Biochemist: Which surface of the target does the binder cover, and what are the starting sequences?

Structural biologist: It covers a helix, the loop after it and the neighbouring strands of a bacterial universal stress protein. The binder is a nanobody that makes contact mostly through CDR3.

The target is: MEIKKILFPTDFMEGTVQAIPYAVDLAKKYGARLYIIHVIHEVTRATGLYVPHIAVDELYKSMQAEAEKEITRVYLEELRGFGDVEYKVLTGIPYEEIINFAENNAMNMIVMGTHGRKGLDRLFFGSTAEKVVKGAHCPVLTVRAKEFSE

The starting nanobody is: EVQLVESGGGLVEAGGSLRLSCVASGLTDDLGIMAWFRQVPGQEREFVSHIRTSDGRTYYADSVKGRFTISRDNAKNAMYLQMNELKPDDTAVYYCAASLIGFSRNISPNLVDFWGQGTQVTVSS

Backbone model:
Amino acid sequence: MEIKKILFPTDFMEGTVQAIPYAVDLAKKYGARLYIIHVIHEVTRATGLYVPHIAVDELYKSMQAEAEKEITRVYLEELRGFGDVEYKVLTGIPYEEIINFAENNAMNMIVMGTHGRKGLDRLFFGSTAEKVVKGAHCPVLTVRAKEFSE
Amino acid sequence: EVQLVESGGGLVEAGGSLRLSCVASGLTDDLGIMAWFRQVPGQEREFVSHIRTSDGRTYYADSVKGRFTISRDNAKNAMYLQMNELKPDDTAVYYCAASLIGFSRNISPNLVDFWGQGTQVTVSS
Repeated sequence: MEIKKILFPTDFMEGTVQAIPYAVDLAKKYGARLYIIHVIHEVTRATGLYVPHIAVDELYKSMQAEAEKEITRVYLEELRGFGDVEYKVLTGIPYEEIINFAENNAMNMIVMGTHGRKGLDRLFFGSTAEKVVKGAHCPVLTVRAKEFSE
Repeated sequence: EVQLVESGGGLVEAGGSLRLSCVASGLTDDLGIMAWFRQVPGQEREFVSHIRTSDGRTYYADSVKGRFTISRDNAKNAMYLQMNELKPDDTAVYYCAASLIGFSRNISPNLVDFWGQGTQVTVSS
């Protein structure tokens, strides 16, 4: 089995952050490149008014810059010493962009969290994860958050 | 903490060559990549090239590929950029940069953890 490209989609939420050790461990074991993506949900229709394209572009640039800074802030300790990482910020519907990225870039595996909420959330399979599992053409490893608030 | 000091900039005629150097000091064992960026006044810093510290793999921006060569001397904690076939469009302040994460391709300035002070490269027509 040749696993060369592993995709880790992130929303930087606690449950997703808890999944990265599995992605890193698998990437090390297979000698694979780890692709970390974050999908910014599109907001252009939310305003409903004549918003200049320049103003919208500046908003997305700011959100992209913040997402790029978050990769280091959130994941540094897990990624330190692992020397084969790519990072990309996408805009769109999360599950669509994840599936499309995996297909267009020939990902061999997706490692993702289901979500990171406590209590009842540990029984809930997030809609993004569910749709990715149903739509992806490569194996999907889902990692349930190991979080107990009591 | 990591400190980066560039040298080797200057004035050169179009078609000429320059070699930039960057010396890193401090806690350099944790660096994942070392990189070169460049900046024209009034514009954002542009990725030029990087070298991954773990295995020496290199990556270049399309605009410099085939003309620039990045290399590293681990013993001296030094990185070099050999710039050949220089064009007036290469005129910029060149920055040494480093990231704690071993990125495989071009990175935005927002992913850089440490910056040098910059060295001016001017290519006359």

Numbering is sequential along each chain, with no antibody scheme. All structures and effects on binding here are computed from a model of the interface, not measured.

Biochemist: What happens with Arg105 to Gln, in the binder's CDR3?

Structural biologist: Arg105 makes a salt bridge with the target's Glu86 but lies near its like-charged Arg33. The variant is expected to be a much stronger binder and becomes the best design so far. Gln105 rests against Glu86 and Tyr87 and hydrogen-bonds to the Tyr87 backbone, while the binder's Gly102 gains a backbone bond to Asp84. Those bonds, plus relief from repulsion, probably outweigh the lost salt bridge.

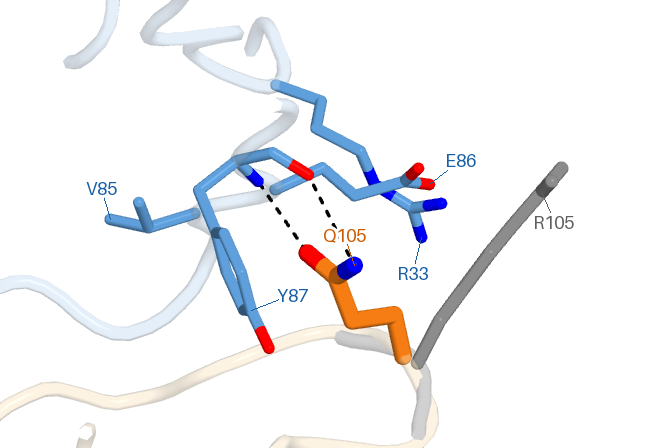
Arg105 to Gln beside the target's Arg33, Glu86 and Tyr87, with the old side chain gray, the new one orange and target residues blue. Throughout, dashed lines are the polar contacts of just the one model drawn; the description keeps to bonds found in a majority of the models.

Biochemist: And Gln105 to Phe?

Structural biologist: Gln105 has that hold on the target's Glu86 and Tyr87. With Phe, the design ranks far worse, so Gln stays. The model finds no reliable placement for the binder, leaving no contacts to read, though a Phe side chain cannot supply the hydrogen bond.

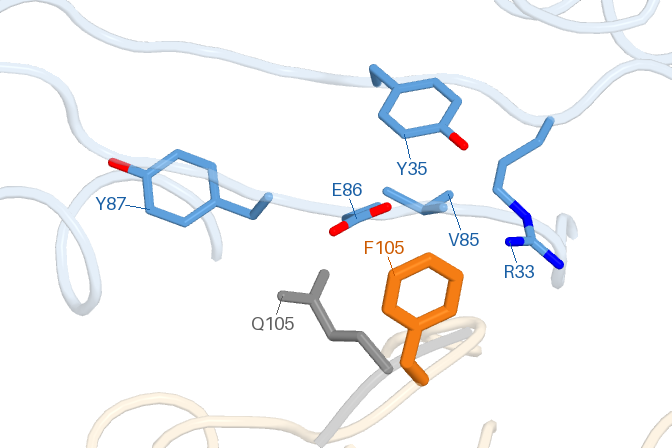
Gln105 to Phe, with the target's Arg33, Tyr35, Glu86 and Tyr87.

Biochemist: What about Phe103 to Arg, in the same loop?

Structural biologist: Phe103 lies against Val85 and Tyr87 on the target's strand. Predicted binding is sharply reduced, and Phe is retained. Again the binding mode is uncertain, but a charged group would plausibly be a poor match for this hydrophobic patch.

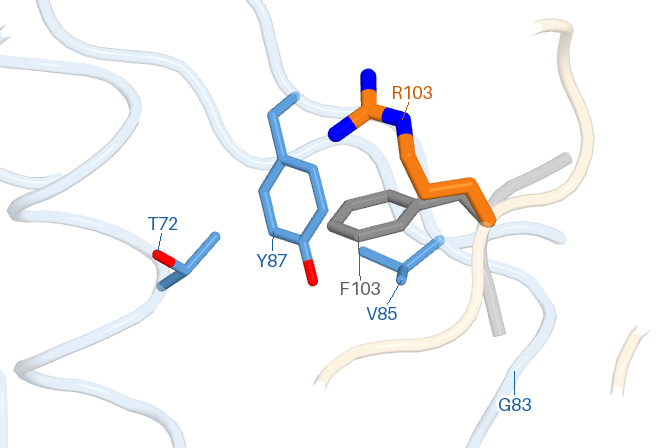
Phe103 to Arg near the target's Val85 and Tyr87.

Biochemist: How does Leu100 to Glu fare?

Structural biologist: Leu100, in CDR3, touches Leu76 on the target's helix. The substitution is predicted to be tolerated, with no real gain, so it is not adopted. Glu100 still meets Leu76 and adds a salt bridge to Arg80, which perhaps only offsets the cost of putting a charge beside a leucine.

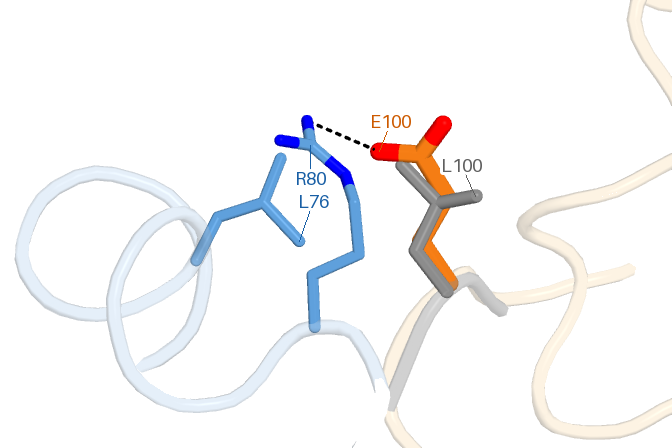
Leu100 to Glu, with the target's Leu76 and Arg80.

Biochemist: And Asp113 to Gln, near the end of CDR3?

Structural biologist: Asp113 only grazes the target's Thr72. This variant comes out ahead in the prediction and is carried forward. Gln113 brushes Thr72 and Leu76, too lightly to explain much. A neutral side chain may simply sit more comfortably by this partly hydrophobic helix face.

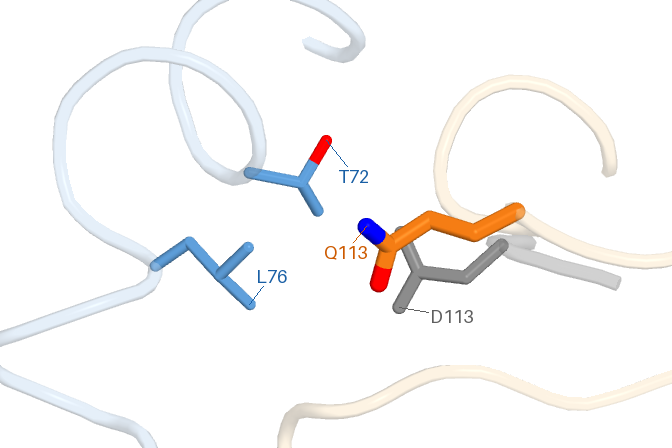
Asp113 to Gln beside the target's Thr72 and Leu76.

Biochemist: What does Arg52 to Leu do in CDR2?

Structural biologist: Arg52 hydrogen-bonds to the backbone of the target's Gly83 and pairs with its Asp84. Predicted binding is essentially unchanged, and Arg stays. Leu52 hardly reaches Gly83, but the binder's Arg57 takes over both interactions, which probably cushions the loss.

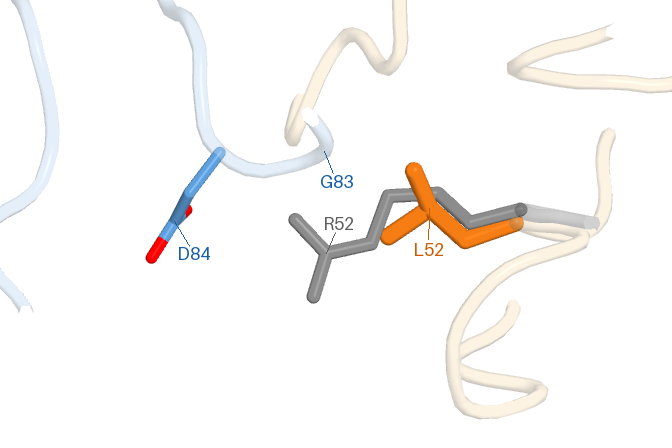
Arg52 to Leu near the target's Gly83 and Asp84.

Biochemist: What about Gln105 to Glu?

Structural biologist: Gln105 contacts the target's Glu86 and bonds to the Tyr87 backbone. Despite its similar shape, Glu is predicted to be very damaging and is dropped. It forms a salt bridge with Arg33 and a backbone hydrogen bond with Glu86, but sits close to Glu86's negative charge. Both it and the binder's Ile107 lose contact with Tyr87. With opposite charges flanking this position, either sign seems to meet repulsion.

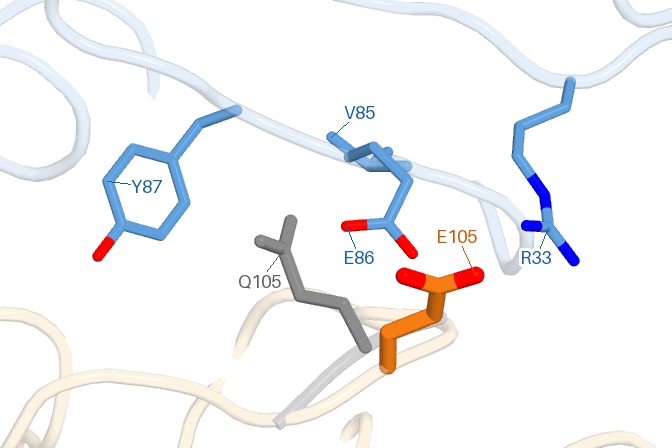
Gln105 to Glu among the target's Arg33, Glu86 and Tyr87.

Biochemist: And Asn110 to Met?

Structural biologist: This CDR3 asparagine lies against Ala65, Glu68 and Lys69 of the target's helix and hydrogen-bonds to Glu68. The variant ranks about level, so Asn remains. Met110 covers the same residues without the hydrogen bond, and the binder's Leu111 gains contact with Ile71. Packing can apparently make up for that bond.

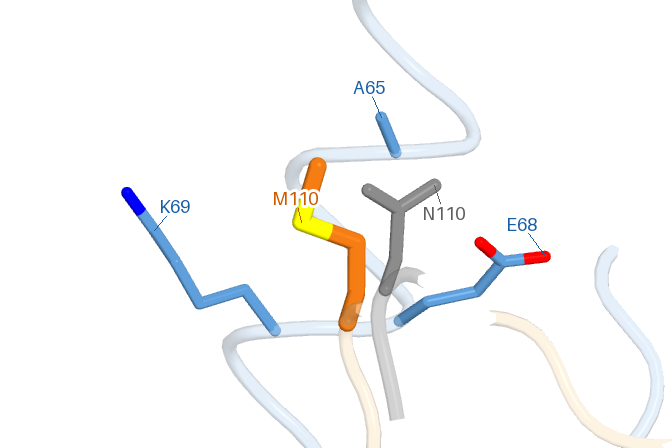
Asn110 to Met against the target's Ala65, Glu68 and Lys69.

Biochemist: How about Gly102 to Phe?

Structural biologist: The binder's Gly102 pairs its backbone with those of the target's Asp84 and Val85. The prediction shows little difference, and Gly is kept. Phe102 holds the Val85 bond and leans on the loop at Gly81, Phe82 and Gly83, while Leu111 reaches Ile71. However, the Asp84 bond goes, as does the packing of the binder's Asp30 on Arg80, so gains and losses may cancel.

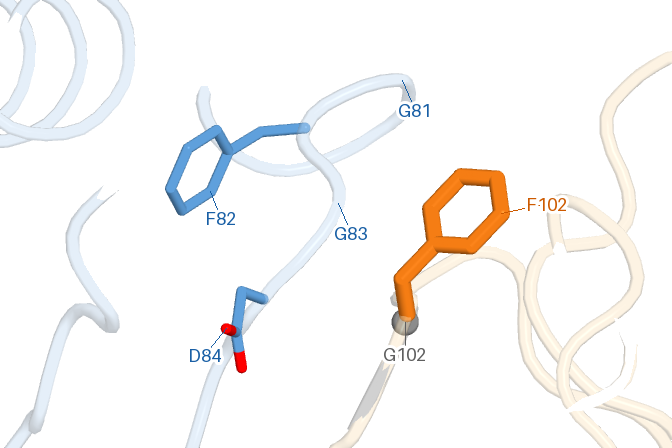
Gly102 to Phe beside the target's Gly81, Phe82, Gly83 and Asp84.

Biochemist: What does Gln105 to Phe do with Gln113 now present?

Structural biologist: Gln105 still engages the target's Glu86 and Tyr87. The variant falls far behind in the prediction and is set aside. This time contacts can be read: Phe105 touches only Glu86, and the binder's Ile101, Ser104 and Ile107 lose their packing on Thr72, Arg33 and Tyr87, respectively. The ring seems to unseat the loop as well as forfeit the hydrogen bond.

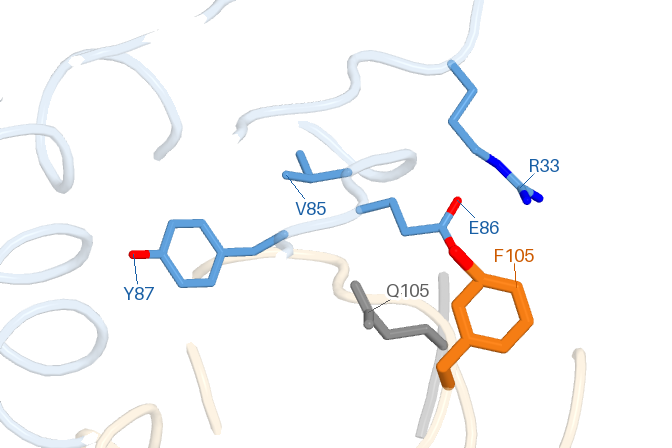
Gln105 to Phe near the target's Arg33, Val85, Glu86 and Tyr87.

Biochemist: And Gln105 to Arg, restoring the original residue?

Structural biologist: That replaces the amide bonded to the target's Tyr87 backbone. The result is expected to be a much weaker binder, so Gln stays. Arg105 regains the Glu86 salt bridge, and the binder's Ser104 adds hydrogen bonds to Arg33 and Val85. But the repulsion from Arg33 returns and the Tyr87 bond disappears. Every alternative tried at 105 lacks that bond, which suggests it matters.

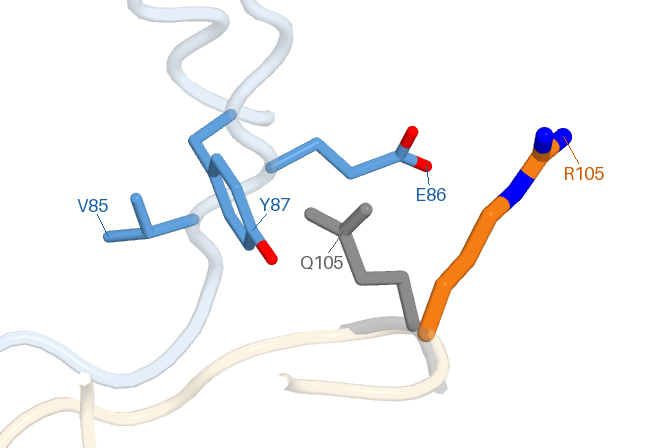
Gln105 to Arg, with the target's Val85, Glu86 and Tyr87.

Biochemist: What happens with Asn110 to Thr?

Structural biologist: Asn110 spans the target's Ala65, Glu68 and Lys69, with a hydrogen bond to Glu68. Thr ranks worse and is not kept. It preserves that bond but packs only against Lys69, while the binder's Ile101 slips off Thr72 and Ile107 off Tyr87. Since Met is tolerated, covering the helix probably matters more than the bond alone.

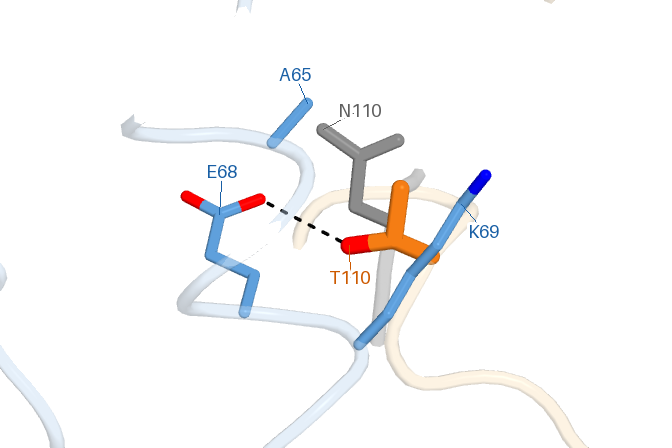
Thr replacing Asn110, by the target's Ala65, Glu68 and Lys69.

Biochemist: And Leu100 to Glu on the present design?

Structural biologist: Leu100 still rests on the target's Leu76. Here predicted binding is improved, making this the best design so far. Glu100 lies against Arg80 and forms a salt bridge with it, while the binder's Asp30 loses its own. The binder's Gln113 settles onto Leu76, and Leu111 gains packing on Ile71 and a backbone hydrogen bond with Thr72. The earlier, neutral result came with Asp113, so Gln113 may help by covering Leu76, though variation between predictions could contribute.

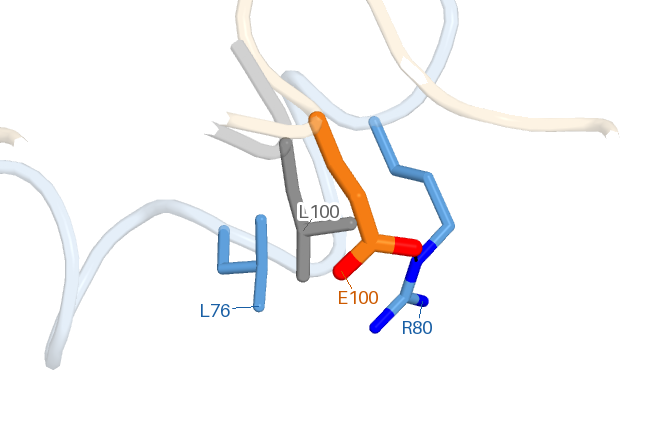
Leu100 to Glu beside the target's Leu76 and Arg80.

Biochemist: What about Phe103 to Ser?

Structural biologist: Phe103 covers the target's Val85 and Tyr87. Ser is predicted to be highly damaging, and Phe stays. Ser103 makes only a backbone bond to Gly83, and the loop rearranges: the binder's Ile101 trades Val85 for Tyr87, and Glu100 loses its packing on Arg80. Taken with the Arg variant, this suggests that a large hydrophobic group holds CDR3 in register.

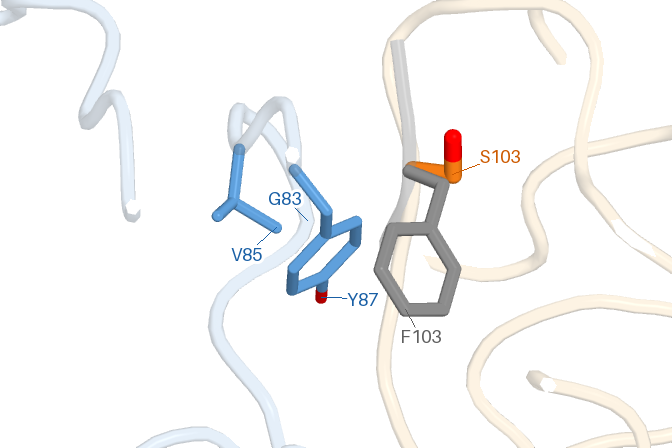
Phe103 to Ser, with the target's Gly83, Val85 and Tyr87.

Biochemist: And Leu111 to Met?

Structural biologist: The binder's Leu111 nestles against the target's Glu68, Ile71 and Tyr87, with a backbone hydrogen bond to Thr72. The two designs rank about the same, so Leu is retained. Met111 keeps the packing without that bond, so a similarly sized hydrophobic side chain appears sufficient.

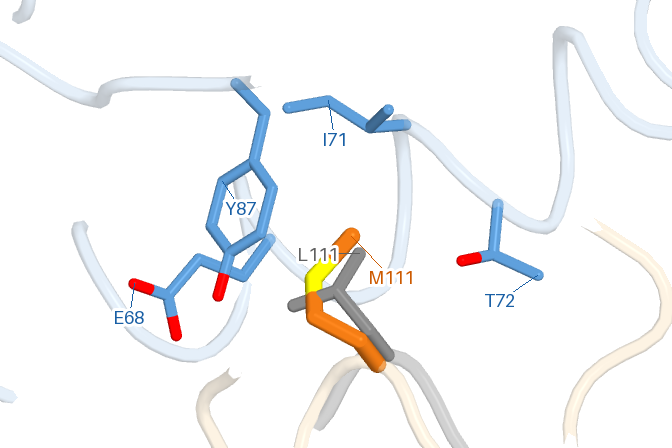
Leu111 to Met among the target's Glu68, Ile71, Thr72 and Tyr87.

Biochemist: Which design is best overall?

Structural biologist: The one combining Arg105 to Gln, Asp113 to Gln and Leu100 to Glu. It ranks far better than the start, and its interface is predicted with confidence.

Its sequence is: EVQLVESGGGLVEAGGSLRLSCVASGLTDDLGIMAWFRQVPGQEREFVSHIRTSDGRTYYADSVKGRFTISRDNAKNAMYLQMNELKPDDTAVYYCAASEIGFSQNISPNLVQFWGQGTQVTVSS

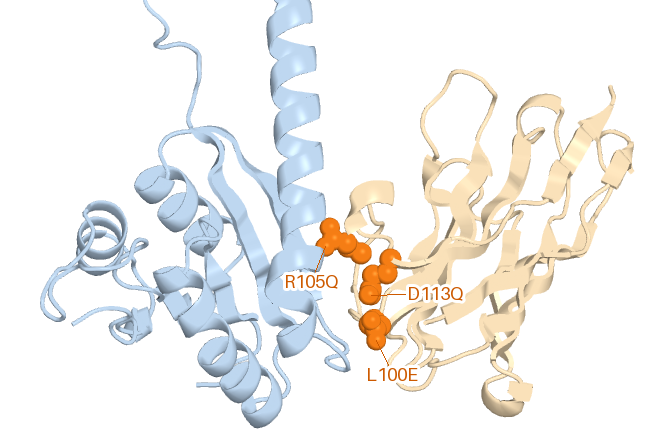
The whole final complex, with the target pale blue, the binder pale orange and the side chains that differ from the start as orange spheres.

Biochemist: So what does this target want from a binder?

Structural biologist: The predictions favor a CDR3 that pairs its backbone with the target's Val85 through Gly102 and Ser104, with Phe103 covering Val85 and Tyr87 and a neutral Gln105 bonded to the Tyr87 backbone. Ile101, never varied, provides hydrophobic contact between helix and strand. Along the target's helix, they favor Asn or Met at binder position 110, Leu or Met at 111, and Gln at 113, accompanied by Glu100 facing the target's Arg80. Positions 52 and 102 each tolerate the hydrophobic replacement tried. The predictions argue against either charge or an aromatic ring at 105, a charged or small polar residue at 103, and Thr at 110.